Client: The target is a bacterial CdiA-CT RNase A domain-containing protein from Acidobacteriota: MRLSTTPAVLLLALGGLVACQPPGSSGASAAAPPQSERSGASSAAGPARDLSQDEAAGGHILRKHVGRTDDELLERLDHERNISGASTYTDRTTAERVVGAAIARSQDRIQHWLNRSGGHPNLVLDYDSDHPIGRTINRGESLSRPCSHALVVLKYDPPSGYYVLTSYPECR

The starting nanobody is: EVQLVESGGGLVQAGGSLRLSCAASGSPVSIDQVGWYRQAPGKQRVVVASIDADGDTDYSNSVKGRFTISRDNAKNTVYLQMNSLKPEDTAVYYCWLLDDGGNIYWGQGTQVTVSS

Co-folded model of the target and the binder:
């Protein structure tokens, strides 16, 4: 005889308590409000670069310069006797964001380079981050150091494009 | 290990000239591109000039017509002829080299000071 079991409502209370975990339920979905908090950084915006397309075109960032351990960097120094250091981005997300930002920041240089009528030597871009983006071990050292500078090398890929040949963190 | 050795820096009056040299030593390296960067005090390192394996060159706008990059493959050396120097050209000049494997090597730098 009692209908009104508080249907309470309670159900209603749900609304106010949008689960701290939106339906996506991954910690990533907490990104919705935090996006404004990241705007405090002075990093140039721009779309993240999909480095898998660059790798397919001839680039070698993902296999050489992403997510490497200190042991892997040391092994690279042992096998590549010519290099003075071995570097890695922290992870793929960082590498793609940094490369995308470097490209976005350099659009005028890139457009002038693409539009020249002569040959197209590789274009080397510099990018500085406010935070460490990866690590480097210099030859003769045994531990990596965090780095906030990146080099990005673009290779002309006619008729009207380019791909990212390589990119890695560099300590200044 | 590959080492880049710069020479030819120094003090020069405005309107003068200098020729920088960069010689690669150590293990043999298949060179894709070589060039020069410069860094003025308190500023970021910026491109000056580059030359690739085909002999194609690139220059920053601030140096076009005044600077000339060239290479001597037999000596494994790259040169930067700097004419009509200005006080704004004062910087540490770094040689750099990109090999076919995508590695970049840097020299220690040579100081160029242009007095007015």
């Amino acid at each position: 005889m009692r209908l009104s079991t508080t249907p309470a409502v309670l159900l209603l209370a749900l609304g106010g308590l949008v689960a701290c975990q939106p339906p996506g339920s991954s910690g990533a979905s907490a990104a919705a409000p935090p996006q404004s908090e990241r705007s405090g950084a002075s990093s140039a915006a721009g779309p993240a670069r999909d480095l898998s397309q660059d790798e397919a075109a001839g680039g070698h960032i993902l296999r050489k310069h992403v997510g490497r351990t200190d042991d892997e960097l040391l092994e690279r120094l042992d096998h590549e006797r010519n290099i003075s250091g071995a570097s890695t981005y922290t992870d793929r997300t960082t590498a793609e964001r940094v490369v995308g930002a470097a490209i976005a920041r350099s659009q005028d240089r890139i457009q002038h380079w693409l539009n020249r009528s002569g040959g197209h030597p590789n274009l080397v871009l510099d990018y500085d981050s406010d935070h460490p983006i990866g690590r480097t071990i210099n030859r003769g050292e045994s531990l990596s150091r965090p780095c906030s500078h990146a080099l990005v090398v673009l290779k002309y890929d006619p008729p009207s494009g380019y791909y990212v040949l390589t990119s890695y963190p560099e300590c200044r | 290990e590959v080492q880049l050795v710069e020479s030819g820096g120094g003090l020069v009056q405005a309107g003068g000239s200098l020729r920088l040299s960069c010689a690669a030593s150590g293990s043999p390296v298949s060179i894709d591109q070589v060039g020069w960067y410069r860094q003025a005090p308190g500023k970021q390192r910026v491109v000056v000039a580059s030359i690739d394996a085909d002999g194609d060159t690139d220059y920053s706008n601030s140096v076009k017509g005044r600077f000339t990059i060239s290479r001597d493959n037999a000596k494994n050396t790259v040169y930067l002829q700097m004419n009509s120097l200005k006080p704004e050209d004062t910087a540490v000049y770094y040689c750099w080299l990109l090999d076919d494997g995508g590695n970049i090597y840097w020299g220690q730098g040579t100081q160029v000071t242009v007095s007015s």

How does it sit?

Consultant: Every structure and binding effect here is predicted, not measured. Numbering is sequential along each chain. In CDR3, I104 rests on target strand residues L151, V153 and Y168, while N103 and Y105 meet target I83. CDR1 hydrogen-bonds to target N82 and N122. CDR2's D58 forms a salt bridge with target R116, and framework R45 pairs with target D126 and E170.

Client: Is the I104F variant a poorer binder than the start?

Consultant: No, it is predicted to bind better and becomes the current lead. Phenylalanine keeps isoleucine's contacts and reaches target V124, which binder Y37 releases as the pose shifts. The larger ring probably fills this hydrophobic patch better.

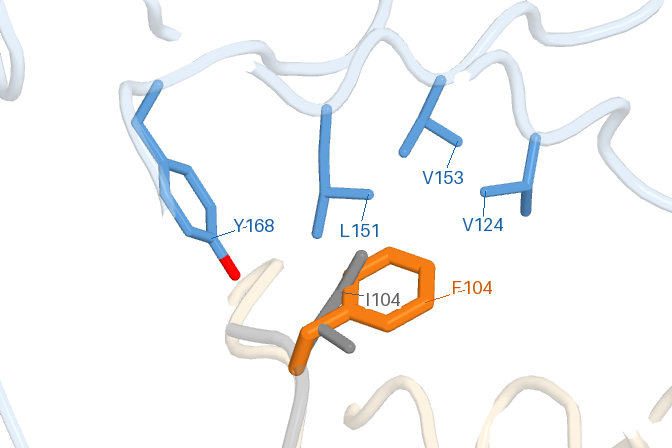
I104F beside target V124, L151, V153 and Y168, with the old side chain gray, the new orange and target residues blue. These views use one predicted model apiece and draw its polar contacts as dashes; the description keeps to bonds found in a majority of the models.

Client: Is D32N+T57S+G101L predicted to be the better binder?

Consultant: No, predicted far worse, in a different pose. N32 still meets target N122, but backbone hydrogen bonds from positions 57 and 101 to target R116 and K64 disappear. No single replacement can be blamed.

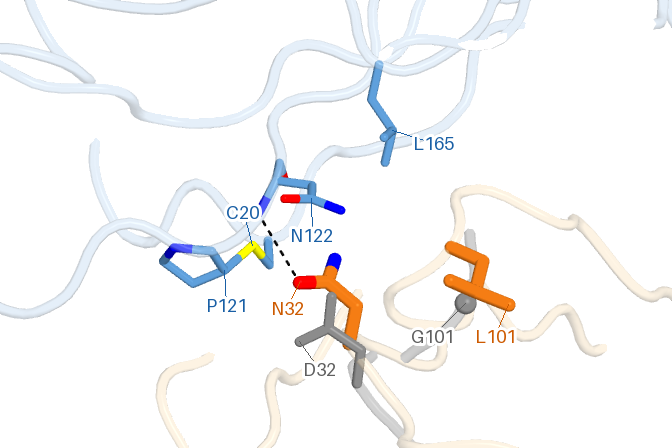
D32N and G101L, with the old binder overlaid on the new pose, near target C20, P121, N122 and L165.

Client: Would you expect S27T to help engagement?

Consultant: No, it should hinder it. Serine's faint contact with target N82 goes, the pose shifts, and binder W106 leaves target L151. The small local change hardly explains the result.

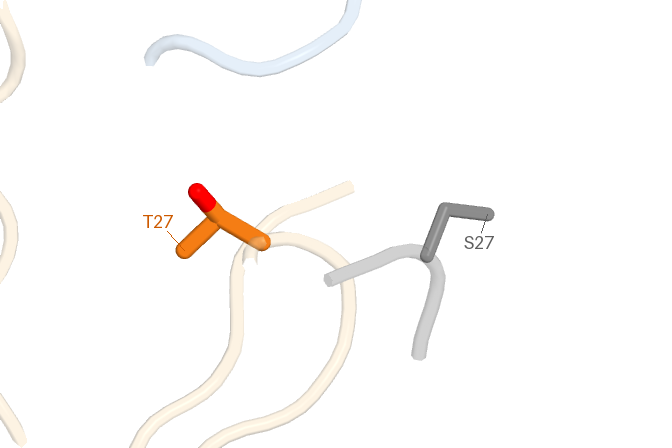
S27T, with the old binder overlaid on the new pose.

Client: Does F104S improve binding, or is it a liability?

Consultant: It's a large predicted liability. Serine hydrogen-bonds to target Y168 but abandons V124, L151 and V153, and seems too small and polar to cover them.

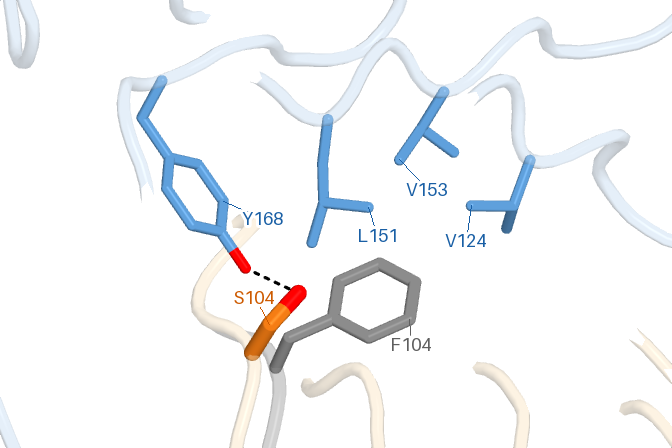
F104S beside target V124, L151, V153 and Y168.

Client: Is D58L a poorer binder than the current lead?

Consultant: No, it is modelled as a better one, so the lead now carries I104F+D58L. The salt bridge to target R116 gives way to packing against W113, R116 and P121, with a shift in pose. Despite arginine's charge, this spot apparently favors a nonpolar partner, which is cheaper to strip of water.

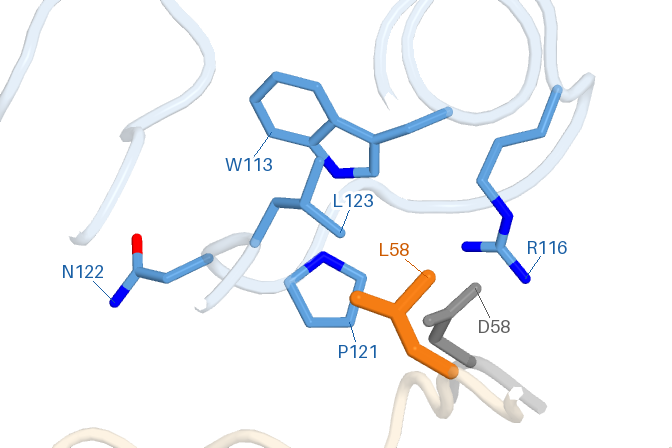
D58L beside target W113, R116 and P121.

Client: Is Y105N predicted to bind better?

Consultant: No, predicted worse. Tyrosine lies against target N82 and I83; asparagine hydrogen-bonds to the N82 backbone but loses I83. The new bond probably cannot repay the lost packing.

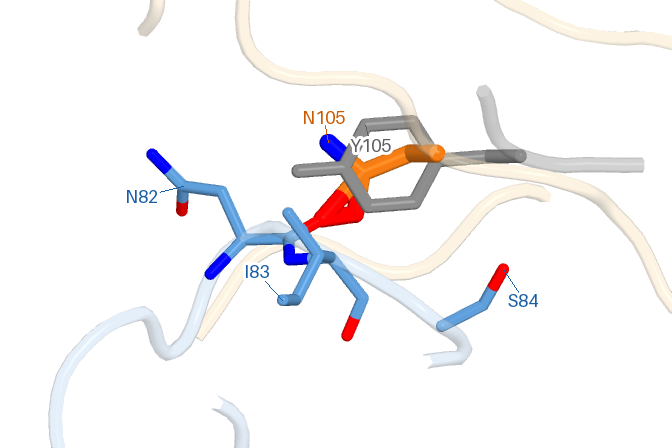
Y105N beside target N82, I83 and S84.

Client: Should N103D help the binder engage?

Consultant: No, predicted engagement seems unaffected, so N103 stays. Its hydrogen bond to target R76 becomes a salt bridge, but the new charge also sits near target E80. Attraction and repulsion may cancel.

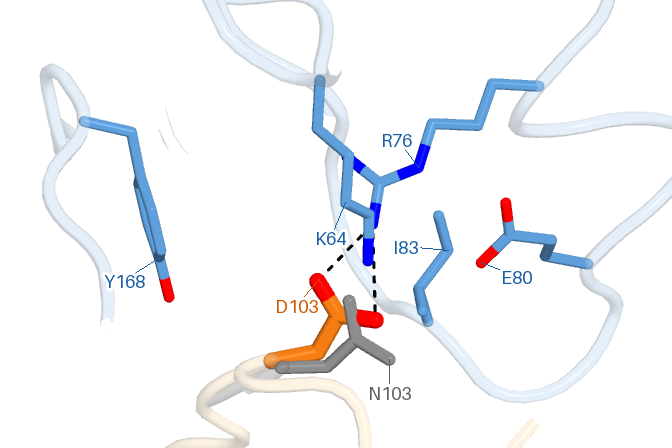
N103D beside target R76, E80 and I83.

Client: Is D32Y+D56E+N103S an improvement or a liability?

Consultant: A predicted liability. E56 gains a hydrogen bond to the backbone of target G119, but Y32 loses the bond to target N122, and S103 only grazes target R76 and I83. Their separate effects are unresolved.

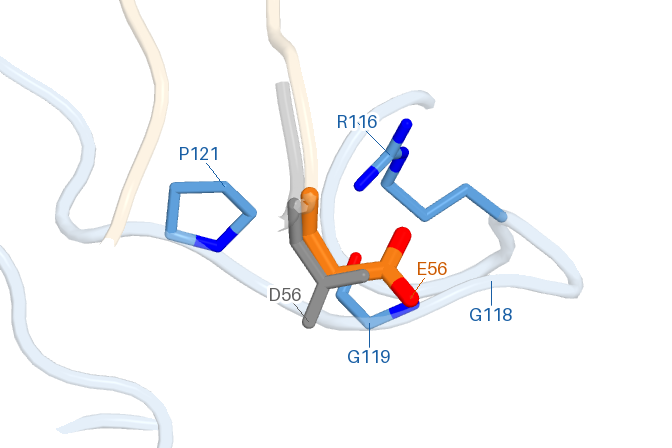
D56E beside target G119 and P121.

Client: Is F104L a poorer binder than the current lead?

Consultant: Yes, predicted far poorer. Leucine keeps target L151 and the backbone hydrogen bond to Y168, but no longer packs against V124, V153 or Y168. Hydrophobicity alone seems insufficient without the ring's breadth.

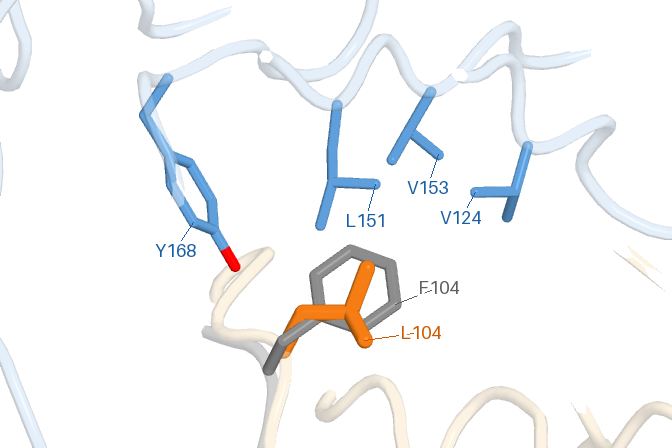
F104L beside target V124, L151, V153 and Y168.

Client: Is S27Y+T57Q+N103L predicted to be the better design?

Consultant: No, predicted much worse. Q57 retains the backbone bond to target R116, but positions 27 and 103 lose hydrogen bonds to target N82 and R76. Binder F104 also slips off target V153, and contacts gained elsewhere apparently do not compensate.

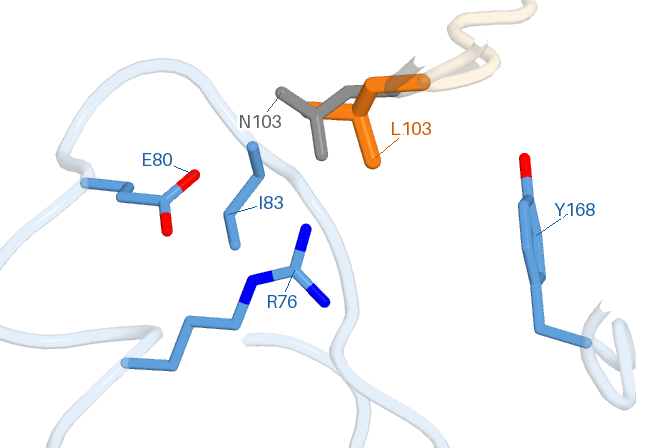
N103L beside target R76, E80 and I83.

Client: Would you expect P28S to help?

Consultant: No, expected engagement is about the same, and P28 stays. Proline has no lasting target contact in the current lead, and serine merely brushes target N82.

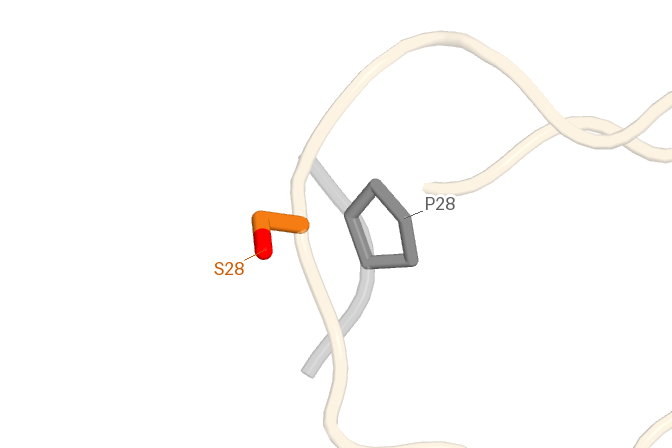
The binder's P28S replacement.

Client: Does D56N improve binding, or is it a liability?

Consultant: Neither; it's predicted neutral and is not kept. Although the pose shifts, both side chains rest on target G119 and P121, suggesting that the charge matters little.

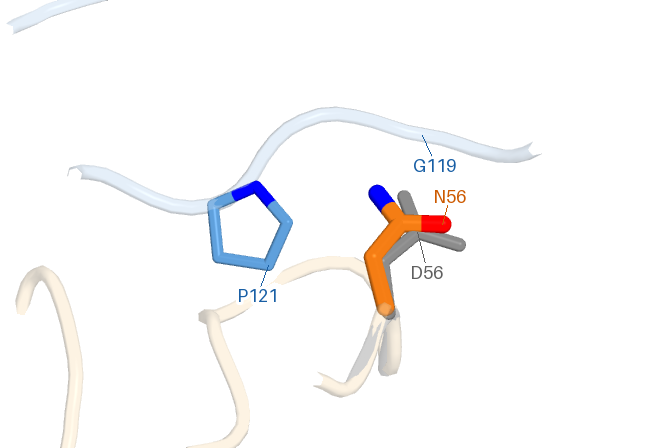
D56N near target G119 and P121, with the old binder overlaid on the new pose.

Client: Is D32S a poorer binder?

Consultant: No, it is computed to be equivalent, and the lead stands. The pose shifts and the hydrogen bond to target N122 fades to a glancing contact, so that bond looks dispensable.

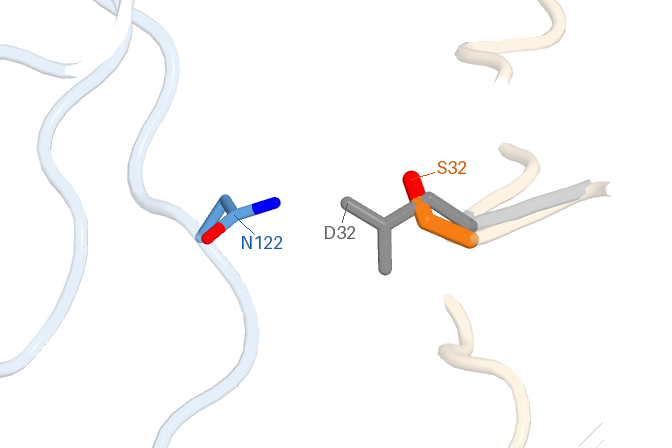
D32S near target N122, with the old binder overlaid on the new pose.

Client: Is V29L+D52I+Y105V predicted to bind better?

Consultant: No, predicted far worse. L29 loses a marginal contact with target N82, I52 still meets target P121, and V105 keeps target N82 but loses I83. That echoes Y105N, though this design cannot isolate the cause.

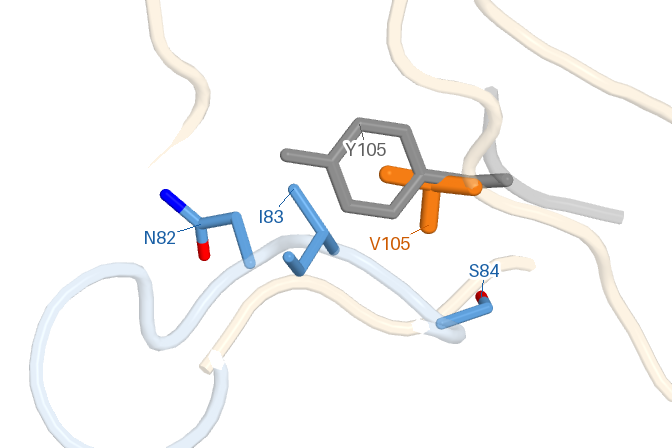
Y105V beside target N82, I83 and S84.

Client: Would you expect L58Y+N103F+F104Y to help engagement?

Consultant: No, it should hinder it greatly. In the lead, these positions contact target W113, R76 and the L151 patch, respectively. Enlarging all three might crowd the interface, but the variant cannot be placed reliably, so its contacts offer no explanation.

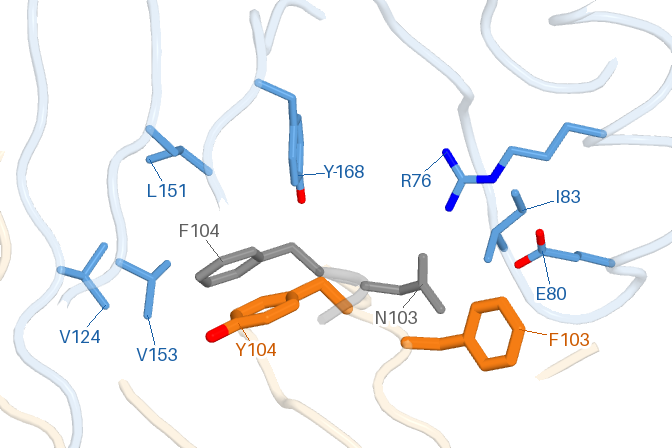
F104Y and N103F, overlaid on the earlier pose, near target R76, I83, L151 and Y168.

Client: Does D52N+L98F+Y105D improve binding, or is it a liability?

Consultant: It improves predicted binding and becomes the current lead. N52 stays against target P121. Where L98 only skims the surface, F98 settles on target V153, L165 and T166. D105 trades packing against target N82 and I83 for a hydrogen bond to S84 and a salt bridge with R172. Binder W106 gains a backbone bond to that arginine, while binder F104 releases target V124. Both fuller strand coverage and charge pairing plausibly contribute, but the credit belongs to the combination.

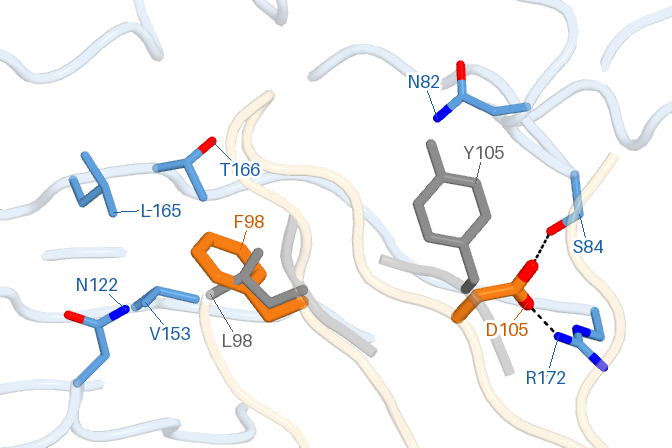
L98F and Y105D beside target S84, V153, L165, T166 and R172.

Client: Is S27H+N52D+D56E a poorer binder than that lead?

Consultant: Yes, predicted far poorer. In the lead, S27 grazes target N82, N52 meets target P121, and D56 lies against target G119 and P121. No trustworthy pose emerges for the variant, leaving the reason open.

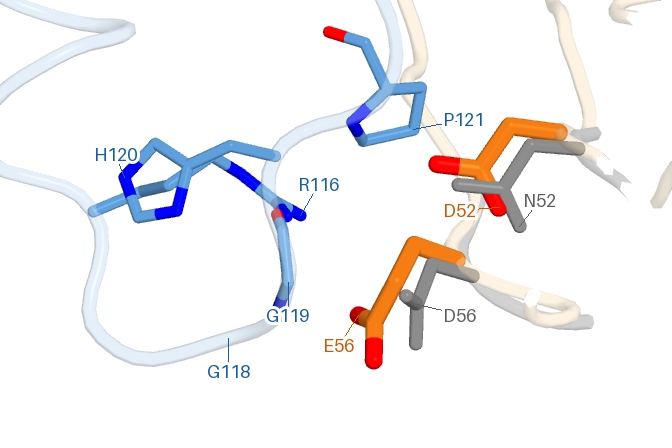
D56E and N52D, overlaid on the earlier pose, near target R116, G119 and P121.

Client: Which design is best overall?

Consultant: D52N+D58L+L98F+I104F+Y105D, predicted to bind far better than the start, with a confidently modelled interface: EVQLVESGGGLVQAGGSLRLSCAASGSPVSIDQVGWYRQAPGKQRVVVASINADGDTLYSNSVKGRFTISRDNAKNTVYLQMNSLKPEDTAVYYCWLFDDGGNFDWGQGTQVTVSS

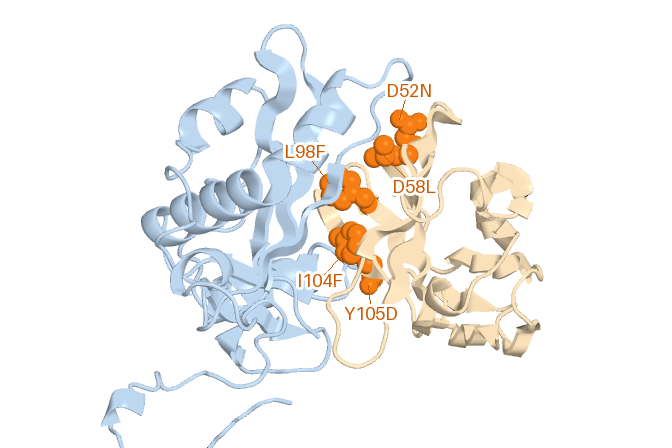
The whole final complex, with the target pale blue, the binder pale orange and side chains that differ from the start as orange spheres.

Client: What does this target want from a binder?

Consultant: The predictions favor hydrophobic coverage of two areas: the target strands around L151 and V153, and the patch formed by W113, R116 and P121. Binder F104 and L58 serve these respectively, each supported by a single replacement. Aromatic F98 on the strands and acidic D105 facing target R172 are favored as a set with N52. Around them, the best design keeps polar partners: binder Q33 with target N122, binder R45 with target D126 and E170, and binder N103 with target R76.

Individually, P28S, D32S, D56N and N103D appear tolerated but gain nothing. The predictions argue against serine or leucine at binder position 104, threonine at 27, enlarging 58, 103 and 104 together, and giving up tyrosine's packing at 105 for asparagine's hydrogen bond.